# Mutating a minibinder against a Rhodococcus DUF2384 domain-containing protein

Target, possibly one domain of the full protein: MTAALSSSGIYDKLVGPFYDTPSLTQWRGVSRQAINKAVSTGTLIACQLEGGQWVYPTWQFTDSGSVHQHLITLWTTLRAAADPWTCAIWLRSPQSELGDRSAVDWITDGHPVDTALELARADAQRWAA

Starting binder, 63 residues: MFRELMSRPNAPDAVFALFRAAYRGEITEEELEEKIDRLEELLEEGRYEELDEEEEEILRRFR

Folding the sequences together gives this model.
């Protein structure tokens, strides 16, 4: 049984699928407080739906339930300049300098983080200007 | 079509500006979707000058 939520429309199409907090606590075996701390410290990729519910893109997790640390590096870089949804969409969007792969696919396929990080820094800088 | 749009030189900046604007409440989610659909339509129809102009207008209007 899937515990992932779908958000209809463009956000679900570009960023989904998602866990919600109850599903993530159950799957990871951690408390809601641990999840909230990870969100506030930027060590978990999270977005809020209309109405305030938190959702967590499934693609950030390894099979063991850990978060890909290189994705967190990119997330932290982008979050300095933009909201969570924009940052998540960036991570999932094709990048021509990554051979039309997304940063998510680039990292999960084992390619060097520095290539994606240079792109993230450049875009974050443009967004902040 | 979104993937092809995002392979353009300037479209990504415009698209991300729209998402930031929607988050800030400067446009609605409906307006966001309409603007993205418009960019994709122009691309699909090969209307590249209009597409360039729309991308530039978005970047001028939103940060």
């Amino acid at each position: 049984m899937t515990a992932a939520l779908s958000s209809s429309g463009i956000y679900d199409k570009l960023v989904g699928p998602f866990y919600d907090t109850p599903s993530l606590t159950q799957w990871r075996g951690v408390s809601r407080q641990a999840i909230n701390k990870a969100v506030s410290t930027g060590t978990l990729i999270a977005c809020q739906l209309e109405g305030g519910q938190w959702v967590y893109p499934t693609w950030q997790f390894t099979d063991s339930g850990s978060v890909h640390q290189h994705l967190i590096t990119l997330w932290t870089t982008l979050r300095a300049a933009a909201d969570p949804w924009t940052c998540a969409i960036w991570l999932r969007s094709p990048q021509s300098e990554l051979g039309d792969r997304s940063a998510v696919d680039w990292i999960t396929d084992g390619h060097p983080v520095d290539t994606a990080l240079e792109l993230a820094r450049a875009d974050a800088q443009r967004w902040a200007a | 079509m979104f993937r092809e749009l995002m392979s353009r030189p300037n479209a990504p900046d415009a698209v991300f500006a729209l998402f930031r604007a929607a988050y800030r409440g400067e446009i609605t989610e409906e307006e966001l979707e309409e603007k993205i659909d418009r960019l994709e339509e122009l691309l699909e129809e090969g209307r590249y000058e209009e597409l360039d102009e729309e991308e530039e207008e978005i970047l001028r209007r939103f940060r």

The binder meets the site with three helices. Helix 1 lies against target Leu14, Pro94 and Asp100. Helix 2 covers a largely hydrophobic surface that includes target Thr86, Ile89, Trp90 and Trp127, and helix 3 rests on target Ile10 and Tyr11.

All structures and binding outcomes here are computed, not measured. Each variant is built on the baseline, the best design so far, and compared with it.

## Arginine 20 to leucine

Binder Arg20, in helix 2, lies against target Thr86 and Trp127. One would expect the leucine variant to bind about as tightly as the baseline, which stays in place. Leucine keeps both contacts and adds target Ala82, suggesting that arginine's hydrocarbon stem matters more here than its charge.

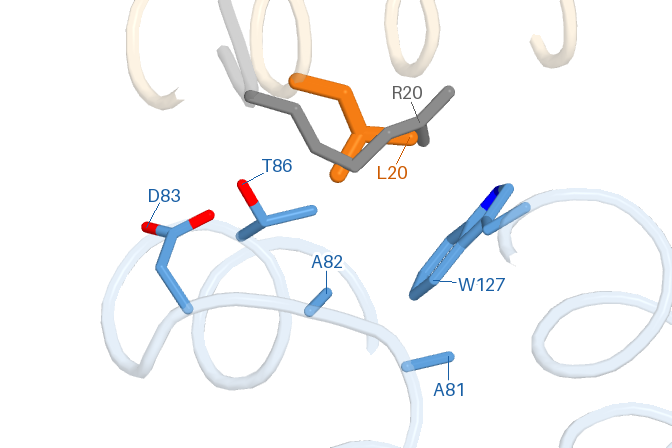
Arginine 20 to leucine, with the old side chain gray, the new one orange, and target residues including Ala82, Thr86 and Trp127 blue. Only one of the repeated predictions is pictured each time, with dashes for its possible hydrogen bonds; a bond that most other predictions lack is treated as absent in the text.

## Alanine 22 to phenylalanine

Binder Ala22, in helix 2, only grazes target Tyr11. Once it becomes phenylalanine, the binder is predicted to grip far more loosely than the baseline. No reliable bound arrangement emerges, perhaps because a ring cannot fit where a methyl group sits. Alanine stays.

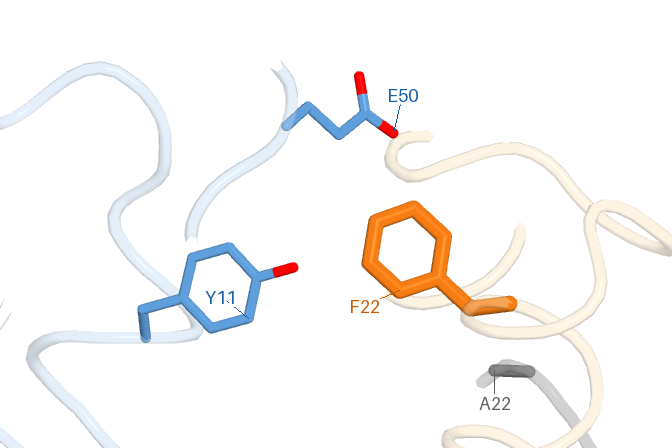
Alanine 22 to phenylalanine, with target Tyr11 and Glu50.

## Arginine 20 to tyrosine

An aromatic ring replaces binder Arg20 over target Thr86 and Trp127. The modelled interaction suffers greatly, and the mutation is dropped. The binder cannot be placed with confidence; possibly a rigid ring cannot follow the surface as arginine and leucine do.

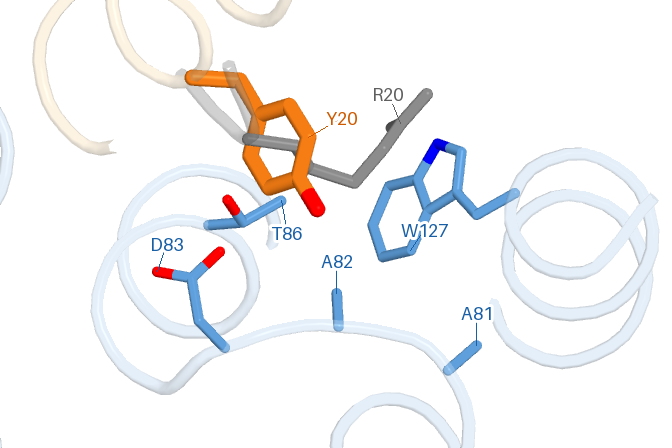
Arginine 20 to tyrosine, with target Asp83, Thr86 and Trp127.

## Arginine 20 to asparagine

Binder Arg20, the partner of target Thr86 and Trp127, now gives way to a short polar residue. Predicted affinity decreases sharply. Asn20 loses Trp127 and only brushes target Asp83 and Thr86, so it probably lacks the necessary nonpolar reach. A new salt bridge from binder Glu40 to target Lys13 does not compensate, and arginine stays.

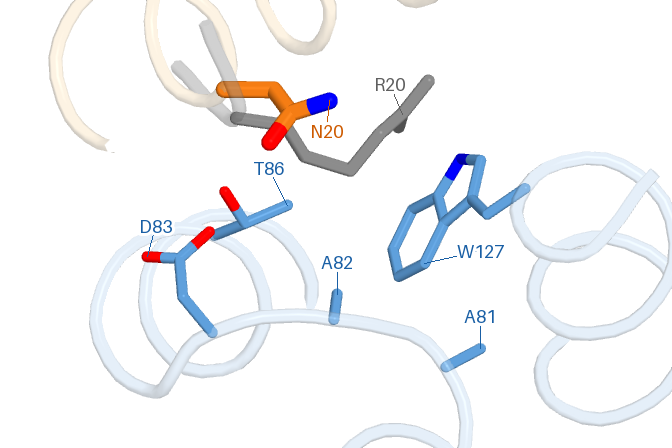
Arginine 20 to asparagine, with target Asp83, Thr86 and Trp127.

## Arginine 3 to tryptophan

Binder Arg3, in helix 1, rests on target Pro94 and hydrogen-bonds to the backbone of target Asp100. With tryptophan, the binder is predicted to perform like the baseline, which is retained. Trp3 meets target Leu14, Arg92, Ser93 and Pro94, but the hydrogen bond disappears and binder Met6 leaves Pro94. Gains and losses plausibly cancel.

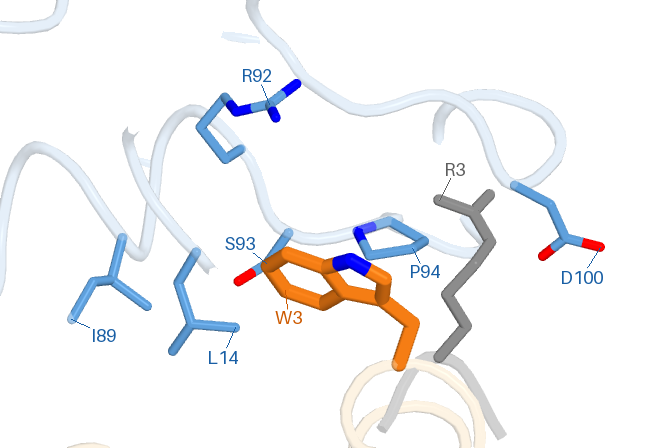
Arginine 3 to tryptophan, with target Leu14, Arg92, Ser93, Pro94 and Asp100.

## Glutamate 29 to phenylalanine

Binder Glu29, in helix 3, touches target Tyr11 and sits near the like charge of target Glu50. Versus the baseline, the phenylalanine variant is predicted to bind worse and is set aside. Phe29 keeps the Tyr11 contact and removes the charge, so the contacts do not explain the loss. The ring may be too bulky.

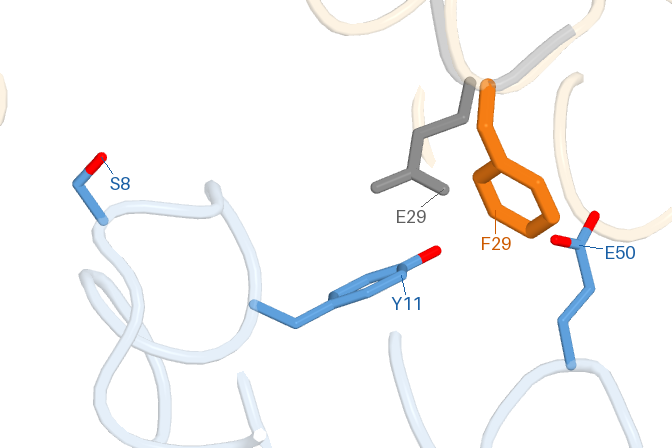
Glutamate 29 to phenylalanine, with target Ser8, Tyr11 and Glu50.

## Phenylalanine 2 to histidine and leucine 32 to methionine

Binder Phe2, in helix 1, leans on target Leu14, while binder Leu32, in helix 3, skims target Ile10 and Tyr11. One would expect this double variant to bind more weakly than the baseline, so neither mutation is kept.

His2 contacts target Lys13 and Leu14, Met32 settles on target Tyr11, and binder Glu29 hydrogen-bonds to that tyrosine. Binder Phe19 trades target Ile10 for Trp85. A less hydrophobic ring at position 2 could be costly, but the two effects cannot be separated.

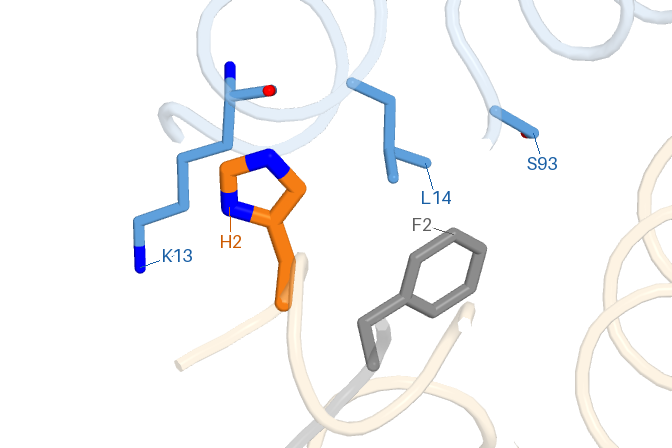
Phenylalanine 2 to histidine, with target Lys13, Leu14 and Ser93.

## Tyrosine 23 to glutamine

Binder Tyr23, in helix 2, lies against target Asp83. With glutamine in its place, the binder is expected to grip about as tightly as the baseline. Gln23 touches target Asp83 and Trp85 and hydrogen-bonds to target Tyr11, while binder Glu33 bonds to the backbone of target Ile10. These bonds may only repay the cost of shedding water. Tyrosine stays.

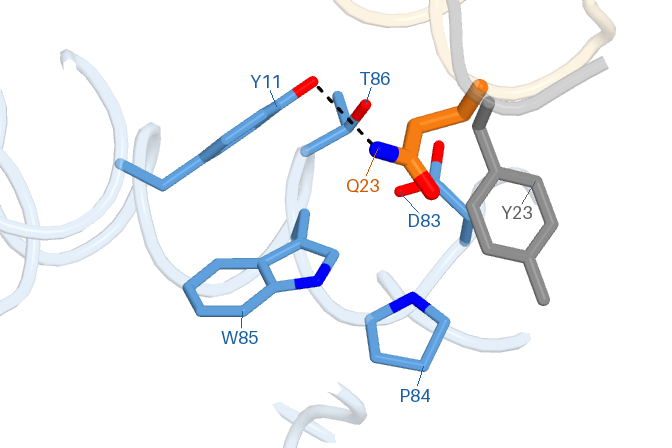
Tyrosine 23 to glutamine, with target Tyr11, Asp83 and Trp85.

## Phenylalanine 16 to leucine

Binder Phe16, in helix 2, nestles among target Ile89, Trp90 and Trp127. With leucine, the computed interaction suffers heavily, so phenylalanine remains. Leu16 reaches target Thr86, Ile89 and Trp90 but misses Trp127, and binder Glu40 gains a salt bridge to target Lys13. Spanning both tryptophans seems to require the larger, flat ring.

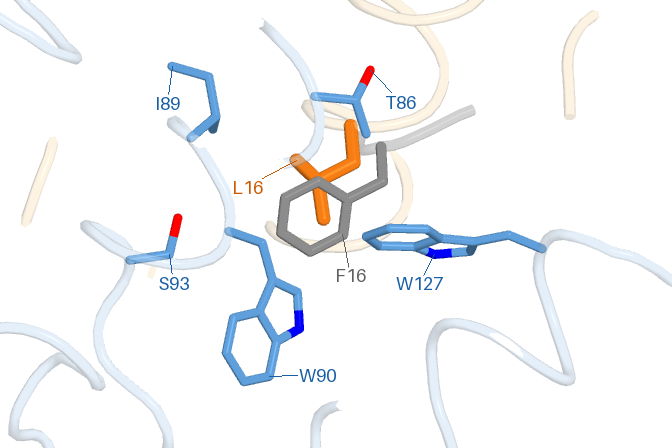
Phenylalanine 16 to leucine, with target Thr86, Ile89, Trp90 and Trp127.

## Methionine 6 to valine

Binder Met6, in helix 1, presses on target Pro94. With valine, affinity is predicted to fall steeply, and the mutation is discarded. There is no trustworthy complex to inspect. Valine is shorter and less suited to helices, so it may both miss the proline and unsettle helix 1.

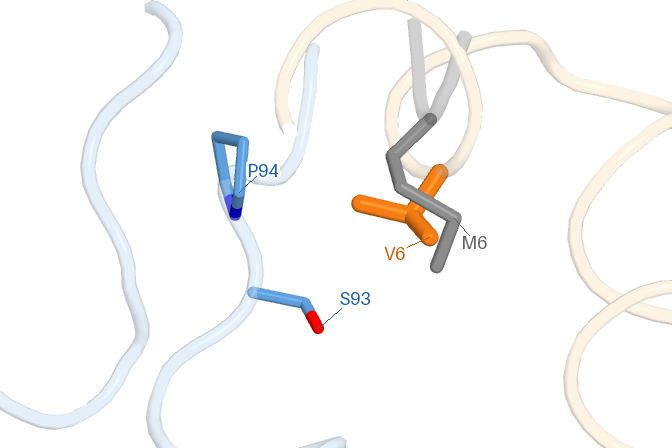
Methionine 6 to valine, with target Ser93 and Pro94.

## Aspartate 13 to glutamate and leucine 32 to methionine

Binder Asp13, in helix 2, forms a salt bridge with target Arg126 near the like charge of target Asp123. Binder Leu32 lightly touches target Ile10 and Tyr11. In the prediction, the double variant underperforms the baseline and is not adopted.

Glu13 loses the bridge and only grazes target Arg126 and Trp127, while Met32 hardly reaches Tyr11. Among other shifts, binder Arg20 leaves target Thr86 and binder Phe19 again swaps target Ile10 for Trp85. That recurring swap may stem from Met32, though no variant tests it alone.

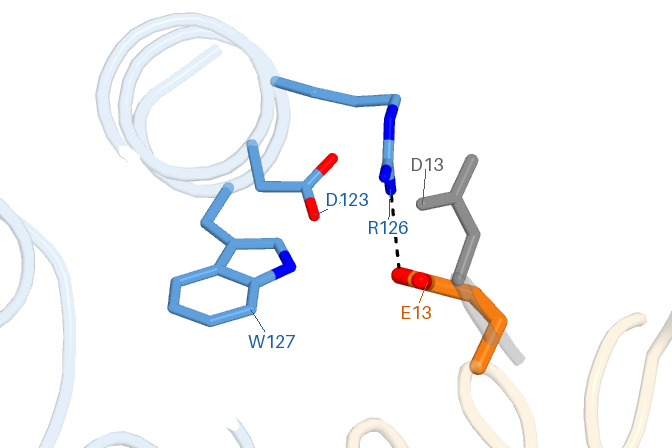
Aspartate 13 to glutamate, with target Asp123, Arg126 and Trp127.

## Serine 7 to leucine

Binder Ser7, in helix 1, makes only glancing contact with target Asp100. One would expect the leucine variant to bind more tightly, and it becomes the baseline. Leu7 lies across target Pro94, Ser96 and Asp100, and binder Glu33 gains a hydrogen bond to the backbone of target Ile10. Leucine probably covers loop surface beyond serine's reach and may also steady the helix.

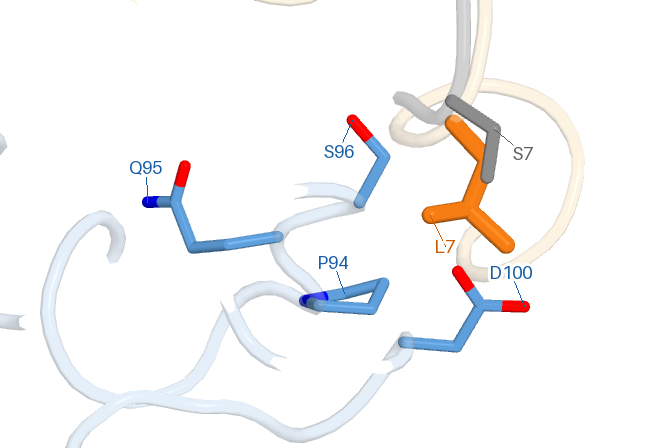
Serine 7 to leucine, with target Pro94, Gln95, Ser96 and Asp100.

## Glutamate 29 to valine

Binder Glu29 still sits on target Tyr11, close to target Glu50. Once it becomes valine, the binder is predicted to grip more tightly, so Val29 joins Leu7 in the baseline. Valine preserves the Tyr11 contact without the repulsion. Since phenylalanine does that too, the benefit likely depends on being compact as well as uncharged.

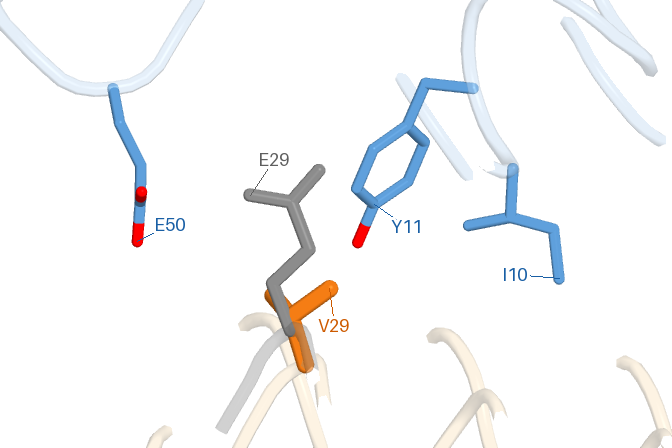
Glutamate 29 to valine, with target Ile10, Tyr11 and Glu50.

## Arginine 20 to tryptophan

The largest aromatic side chain replaces binder Arg20 at target Thr86 and Trp127. The predicted interaction suffers severely, leaving the baseline unchanged. Trp20 loses Trp127 and merely skims target Ala82, Asp83 and Thr86, while binder Tyr23 loses a contact with target Pro84. As with tyrosine, a broad, rigid ring appears to fit poorly.

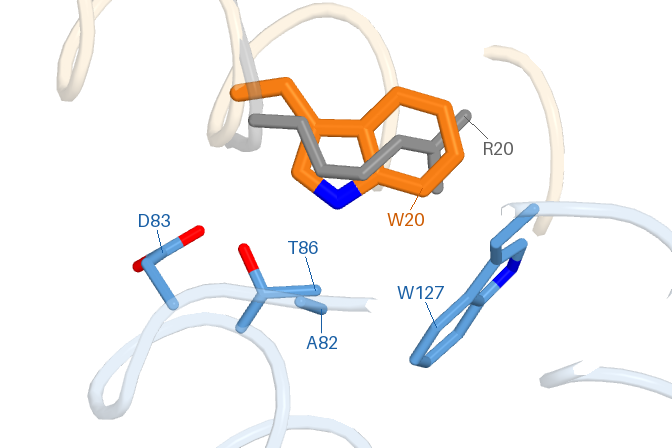
Arginine 20 to tryptophan, with target Ala82, Asp83, Thr86 and Trp127.

## Leucine 32 to proline

Binder Leu32 sits within helix 3, just brushing target Ile10 and Tyr11. With proline, expected affinity decreases greatly, so leucine stays. No dependable bound structure results. Proline lacks the backbone hydrogen that helical bonding needs and probably disrupts helix 3.

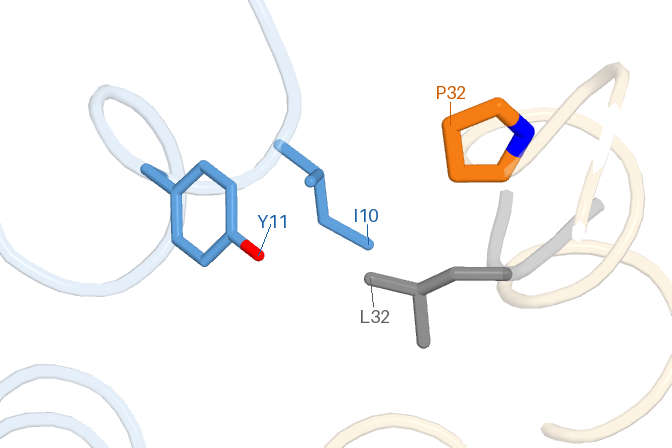
Leucine 32 to proline, overlaid on the baseline's pose, with target Ile10 and Tyr11.

## Phenylalanine 2 to tyrosine and valine 15 to alanine

Binder Phe2 rests on target Leu14, while binder Val15, in helix 2, has no consistent target contact. The double variant is predicted to bind better than the baseline, and both mutations are kept.

Tyr2 retains Leu14 and adds a hydrogen bond to target Ser93, whereas Ala15 gains no lasting contact. Binder Phe19 shifts from target Ile10 and Tyr11 to Thr86, binder Leu32 closes onto Ile10, and binder Tyr23 leaves target Pro84. The new hydroxyl may help, but so may repacking around the smaller alanine, and neither can be credited alone.

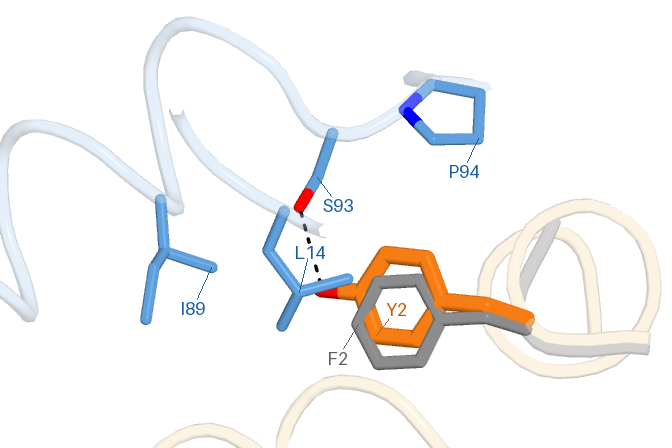
Phenylalanine 2 to tyrosine, with target Leu14, Ile89, Ser93 and Pro94.

## The final design

The best design overall combines phenylalanine 2 to tyrosine, serine 7 to leucine, valine 15 to alanine and glutamate 29 to valine. It is predicted to bind far better than the start, with a confidently modelled interface.

Final binder: MYRELMLRPNAPDAAFALFRAAYRGEITVEELEEKIDRLEELLEEGRYEELDEEEEEILRRFR

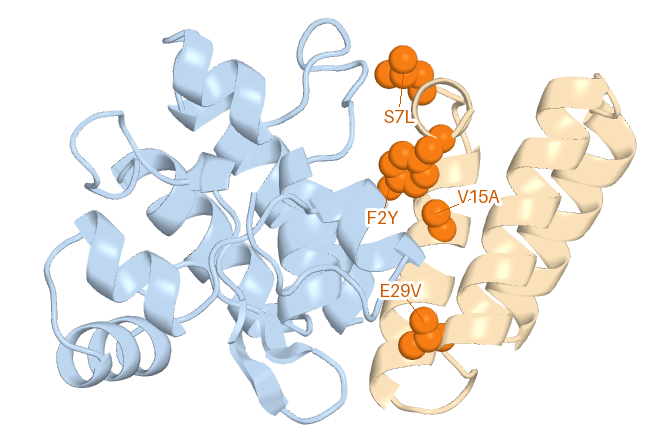
The final complex, with the target pale blue, the binder pale orange and the mutated side chains as orange spheres.

## What this target wants

The predictions favor a hydrophobic center on binder helix 2. Aromatic Phe16 spans target Ile89, Trp90 and Trp127, Phe19 covers target Leu14, Thr86 and Ile89, and position 20 offers target Thr86 and Trp127 an aliphatic stretch, from arginine or leucine. Binder position 23 accepts tyrosine or glutamine.

On helix 1, they favor Met6 and Leu7 against the target's Pro94 loop, arginine or tryptophan at position 3, and Tyr2 reaching target Ser93, assessed only alongside binder Ala15. On helix 3, they favor compact, neutral Val29 against target Tyr11, with binder Leu32, Glu33 and Ile36 around target Ile10.

In the binder, the predictions argue against shrinking Met6 or Phe16, placing an aromatic or short polar residue at 20, introducing phenylalanine at 22 or 29, and putting proline at 32. They also disfavor Met32 paired with either His2 or Glu13.